Interviewer: What is the target?

Designer: Large ribosomal subunit protein bL17, from an unclassified Chloroflexota bacterium. Its binding site is a largely helical surface where arginines and lysines surround a hydrophobic patch, with a loop alongside.

Interviewer: The target's sequence is: MKHKIQRRRFDMPTSQRMAMLRNLTTDVLKYGYVKTTEARAKELRRLVDRMITLGKKDNYESKKKASGFIYDKNTVKKLFIEIAPKYSDRNGGYTRVIKLPNRKGDDSKMARIELV

The starting design, a minibinder of 82 residues, is: DELKEPKRRLVADLKEILAILERKGESASLEELRKGVAAADALLDVLEASDDDDDEEEVEEAYDAAIDVLFDVAAVWNSQNQ

How do they meet?

Designer: The binder's third helix lays Ile67 and Phe71 against the patch around target Leu47 and Met51, while its acidic residues pair with target Arg46, Arg50 and Lys65. Its first helix reaches the target loop around Pro13. All structures and binding outcomes here are computer predictions, not measurements.

Interviewer: What does P6N do, in the first helix?

Designer: Predicted affinity is about the same. Proline rests against target Glu43, and asparagine adds a hydrogen bond there without evident benefit. The start remains the working design.

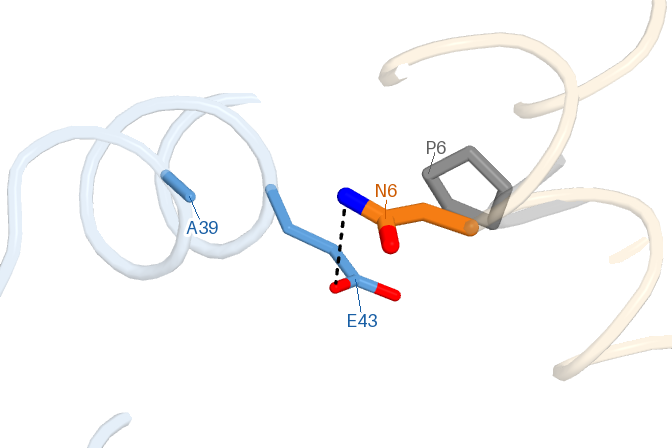
P6N near target Ala39 and Glu43, with the old side chain gray, the new one orange and target residues blue. Dashes in these pictures mark polar contacts in a single prediction; the text goes by what most predictions agree on, which may be fewer bonds.

Interviewer: And Y63L+N78D, in the third helix?

Designer: Again, predicted affinity hardly moves. Leucine meets target Arg46 as tyrosine does. The binder repositions, and residue 78 trades a hydrogen bond to target Gly68's backbone for a salt bridge with Arg22. Neither mutation is kept.

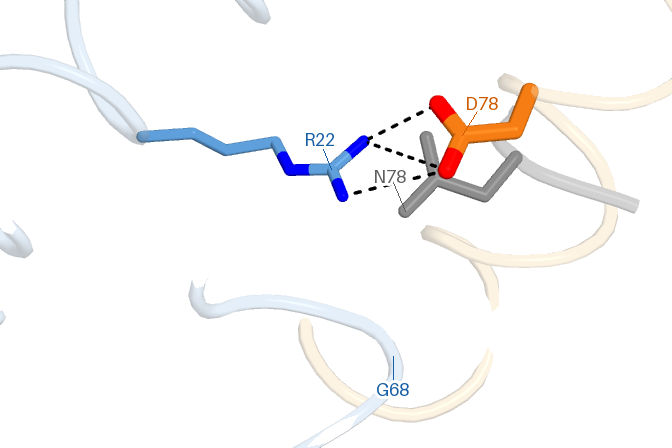
N78D with target Arg22 and Gly68, the old binder overlaid on the new pose.

Interviewer: What about D68Q+V73S+W77F, in that same helix?

Designer: Predicted affinity is much lower, and the binder has no reliable placement. Glutamine lacks the charge Asp68 offers target Arg50, and phenylalanine cannot make Trp77's hydrogen bond to target Asp11's backbone. Val73 only grazes target Met12. The blame cannot be divided among them.

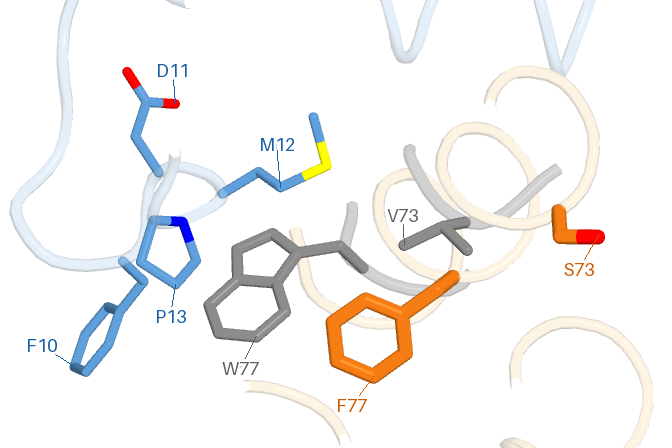
W77F and V73S laid onto the earlier pose, beside target Phe10, Asp11, Met12 and Pro13.

Interviewer: How does L10A+D13E fare, in the first helix?

Designer: Predicted affinity is higher, making this the working design. Leu10's faint touch on target Met18 and Asp13's hydrogen bond to target Ser15 both disappear. The binder resettles with its second helix engaged: Arg34 meets target Pro13, and Asp41 bonds to target Ser15 and Arg17. The gain probably comes from this rearrangement.

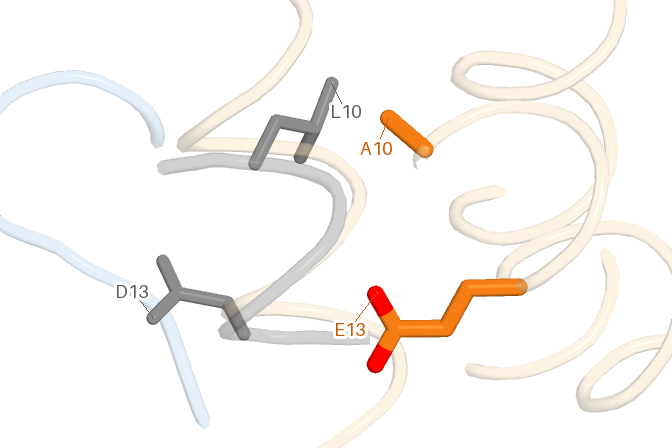
D13E and L10A, the old binder overlaid on the new pose, with no target residue close enough to draw.

Interviewer: And L70Q, in the third helix?

Designer: It leaves predicted affinity essentially unchanged and is not kept. Glutamine lies against target Met18 as leucine does, so this spot seems to tolerate a polar side chain.

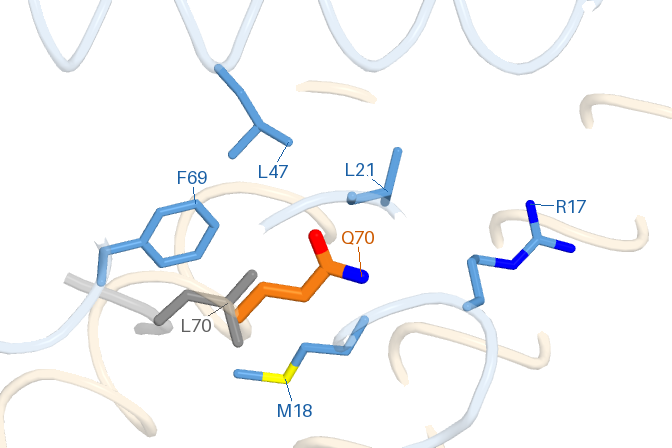
L70Q among target Arg17, Met18, Leu21, Leu47 and Phe69.

Interviewer: What happens with nearby D72A?

Designer: This mutant has higher predicted affinity and becomes the working design. Alanine gives up the salt bridge to target Lys65, and some neighboring contacts go too, so the contacts don't explain the gain. Alanine does favor helices more than aspartate, which might contribute.

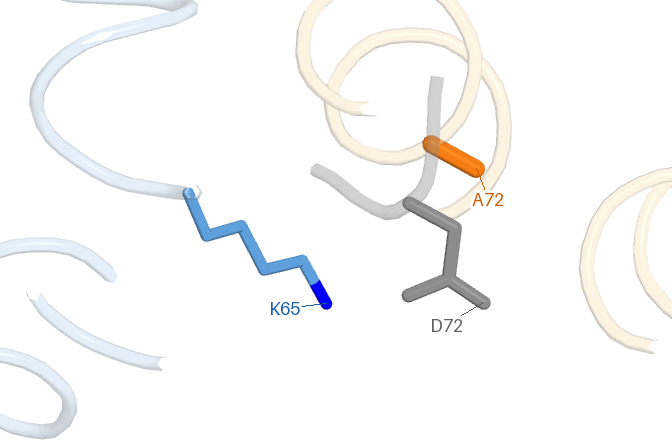
D72A beside target Lys65.

Interviewer: What about I67L, in the same helix?

Designer: Predicted affinity is far lower. Isoleucine sits against target Leu47 and Arg50, whereas leucine meets Arg46 and Leu47. The two are equal in size but branch differently, which suggests that shape matters here.

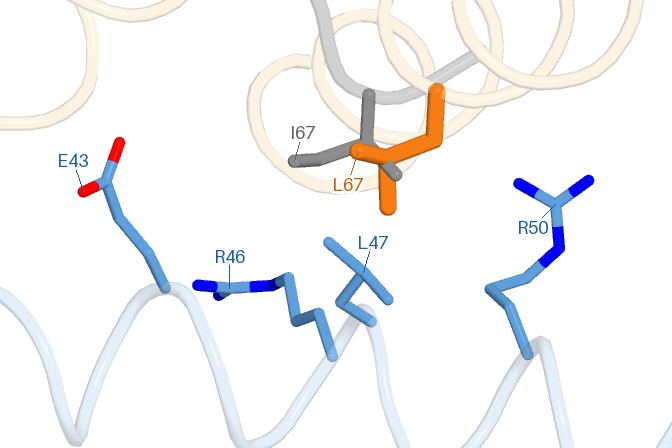
I67L with target Glu43, Arg46, Leu47 and Arg50.

Interviewer: And D41S+Y63L+N78D, across the second and third helices?

Designer: Much lower predicted affinity. Serine keeps the hydrogen bond to target Ser15 but loses Asp41's salt bridge with Arg17. Leu63 only brushes target Arg46, residue 78 stays against target Gly68, and binder Asp64 releases target Arg50. Y63L+N78D is neutral on the starting design, so I suspect D41S, though the pose differs.

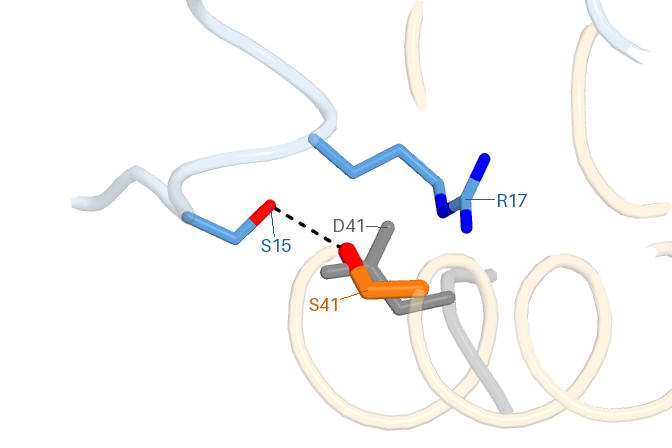
D41S with target Ser15 and Arg17.

Interviewer: What does A10L+E26D do, in the first helix and following loop?

Designer: Predicted affinity comes out far lower. The shorter Asp26 loses glutamate's salt bridge to target Lys64, and Leu10 grazes target Met18. The binder moves, breaking second-helix contacts with target Pro13, Thr14 and Ser15.

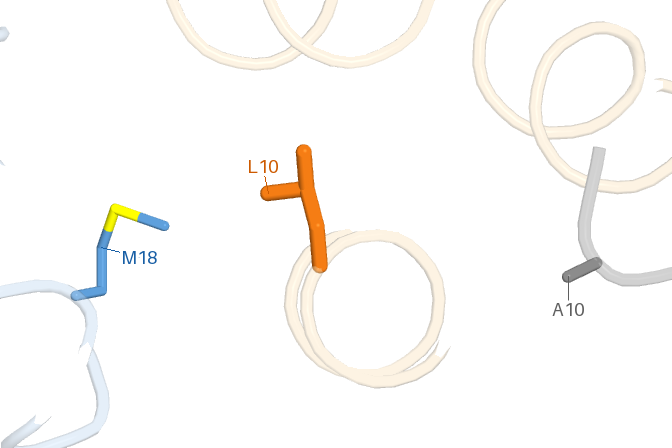
A10L near target Met18, the old binder overlaid on the new pose.

Interviewer: And A10L+L47V, whose other mutation is in the second helix?

Designer: It gives lower predicted affinity. Residue 47 has no lasting hold on the target either way, and Leu10 again skims target Met18. The same second-helix contacts are lost, plausibly accounting for the drop.

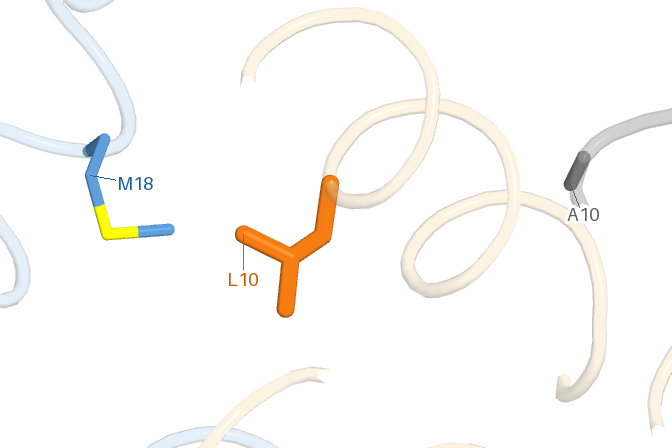
A10L and target Met18, with the old binder laid onto the new pose.

Interviewer: What about D41Q+L44D, both in the second helix?

Designer: Predicted affinity is much lower. Neutral Gln41 loses the bonds to target Ser15 and Arg17. Asp44 pairs with Arg17, but puts a negative charge beside target Glu43, where leucine makes a nonpolar contact. Binder Asp45 also loses Arg17, so the new bridge comes at the expense of others.

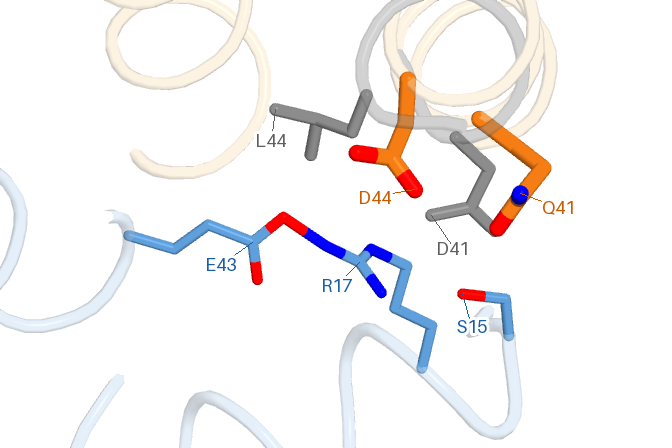
L44D and D41Q with target Ser15, Arg17 and Glu43.

Interviewer: And D41Y alone?

Designer: Predicted affinity is lower here. Tyrosine leans on target Arg17 and Met18 and hydrogen-bonds to Met18's backbone, but forfeits the Ser15 bond and Arg17 salt bridge. Every replacement of Asp41 so far removes its charge, which suggests the charge matters.

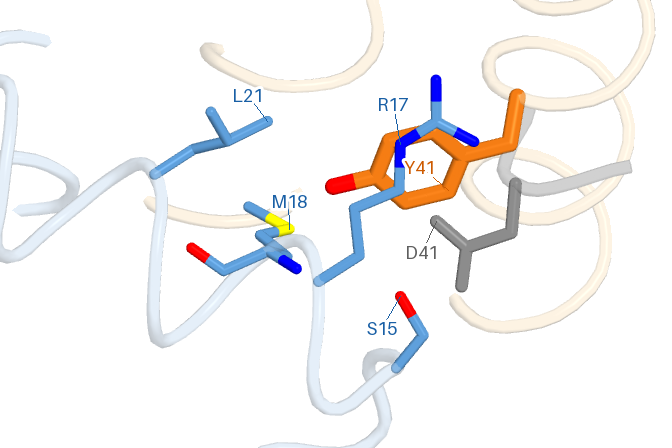
D41Y with target Ser15, Arg17, Met18 and Leu21.

Interviewer: How about A10L+V46K, in the first and second helices?

Designer: The mutant's predicted affinity is lower. Neither valine nor lysine at 46 engages the target, and Leu10 just reaches target Met18. Once more the second helix slips from the target loop, and binder Arg9 approaches the like-charged target Arg17.

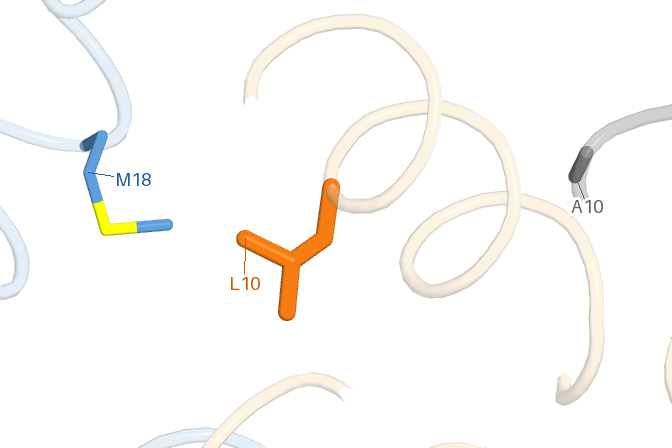
A10L beside target Met18, the old binder superposed on the new pose.

Interviewer: And D45Y+Y63Q, in the second and third helices?

Designer: Predicted affinity holds about level, so the working design stays. Tyr45 replaces a salt bridge to target Arg17 with packing against it, and Gln63 takes over tyrosine's contact with target Arg46. Both positions appear fairly tolerant.

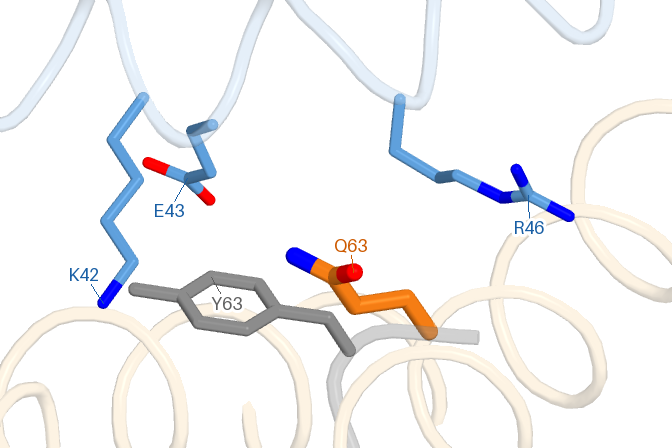
Y63Q with target Lys42, Glu43 and Arg46.

Interviewer: What does A10L+E13D do, restoring the original first helix?

Designer: Predicted affinity is far lower. Asp13 gains bonds to target Ser15 and Arg17, and Leu10 brushes Arg17 and Met18, but the second helix loses its grip on the loop. Asp13 may compete with binder Asp41 for the same partners.

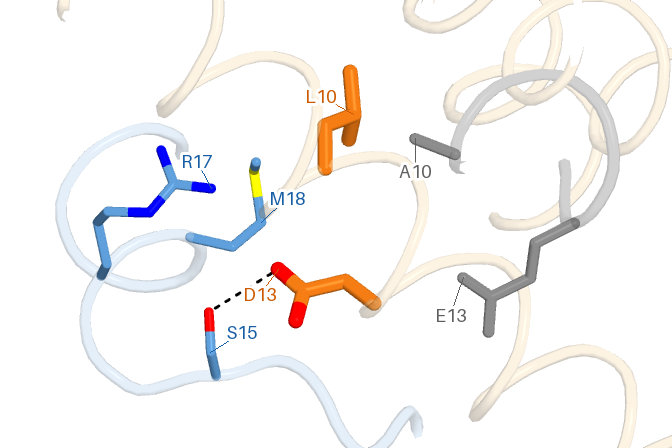
E13D and A10L with target Ser15, Arg17 and Met18, the old binder overlaid on the new pose.

Interviewer: And E48W+Y63G, in the second and third helices?

Designer: That yields lower predicted affinity. Trp48 lies against target Glu43 and Arg46 but surrenders glutamate's salt bridges to Arg17 and Arg40. Gly63 loses the contact with target Arg46 and may loosen its helix. Either could be responsible.

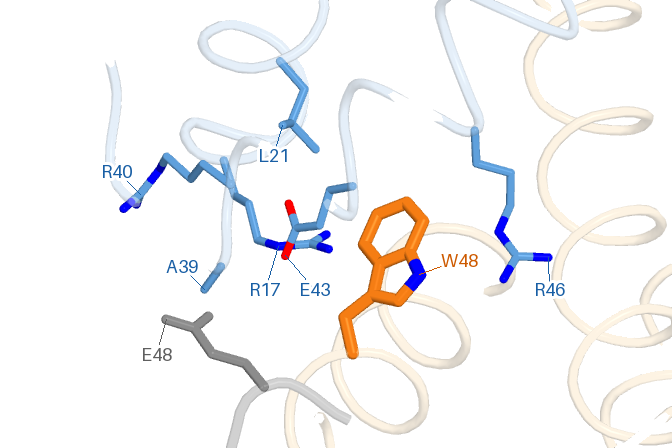
E48W among target Arg17, Arg40, Glu43 and Arg46.

Interviewer: What about D1S+A10L+S79E, at the N-terminus and in the first and third helices?

Designer: Predicted affinity is higher, and all three enter the working design. Ser79 hydrogen-bonds to target Lys64, while the longer glutamate lies along Lys64 and bonds to Tyr60. Residues 1 and 10 stay clear of the target. S79E is the likeliest contributor, though it is not isolated. The pose holds, so Leu10 does not always dislodge the second helix.

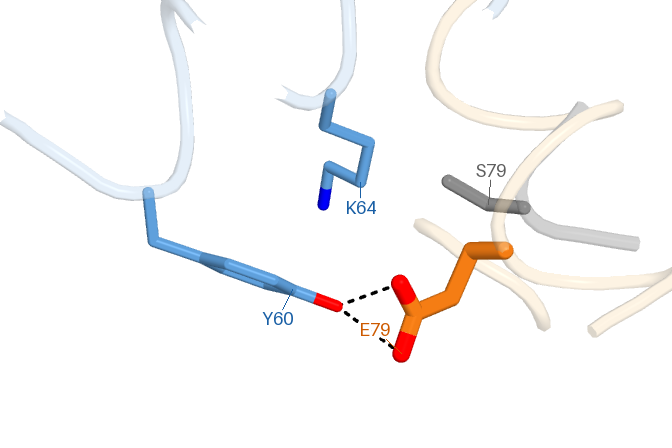
S79E with target Tyr60 and Lys64.

Interviewer: And E31A+L47V+D51G, in the second helix and the loop after it?

Designer: Predicted affinity is lower. None of these positions contacts the target consistently, before or after, yet the binder moves and its Leu30, Leu33 and Arg34 leave target Pro13. The effect seems indirect, perhaps through the support of that helix.

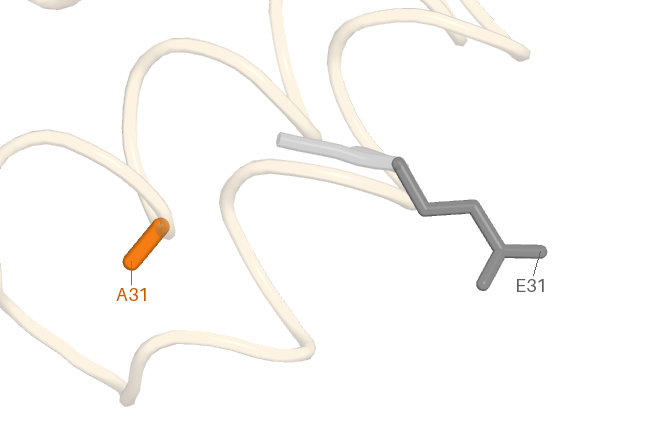
E31A, the old binder overlaid on the new pose, with no target residue close enough to draw.

Interviewer: Which design is best overall?

Designer: The one carrying D1S+D13E+D72A+S79E, with Leu10 restored. Its modelled interface is confident and its predicted affinity is far higher than the start's. Its sequence is: SELKEPKRRLVAELKEILAILERKGESASLEELRKGVAAADALLDVLEASDDDDDEEEVEEAYDAAIDVLFAVAAVWNEQNQ

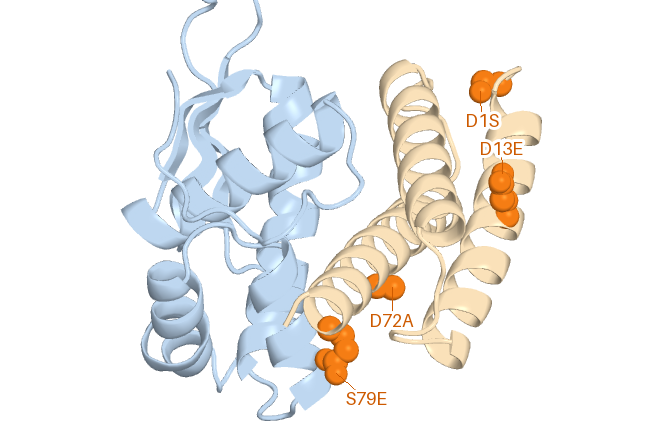
The final complex, target pale blue and binder pale orange, with side chains that differ from the start as orange spheres.

Interviewer: So what does this target want from a binder?

Designer: The predictions favor a hydrophobic center bordered by acids. On the third helix, that means isoleucine at 67 against target Leu47 and Arg50, and aromatic Phe71 against Met51, Leu54 and Phe69. Binder Glu60, Asp64 and Asp68 pair with target Arg46 and Arg50, Trp77 covers target Phe10 through Met12, and Glu79 reaches target Tyr60 and Lys64.

On the second helix, they favor Leu30, Leu33, Arg34 and Val37 around target Pro13, with acids facing target Arg17, especially Asp41. Binder positions 45, 63 and 70 look more forgiving, and 72 does better as alanine than aspartate.

They disfavor leucine at 67, removing the charge at 41, and changes that draw the second helix off the target loop. Aspartate at 13 and an acid at 44, beside target Glu43, also look risky, though both appear only alongside other mutations.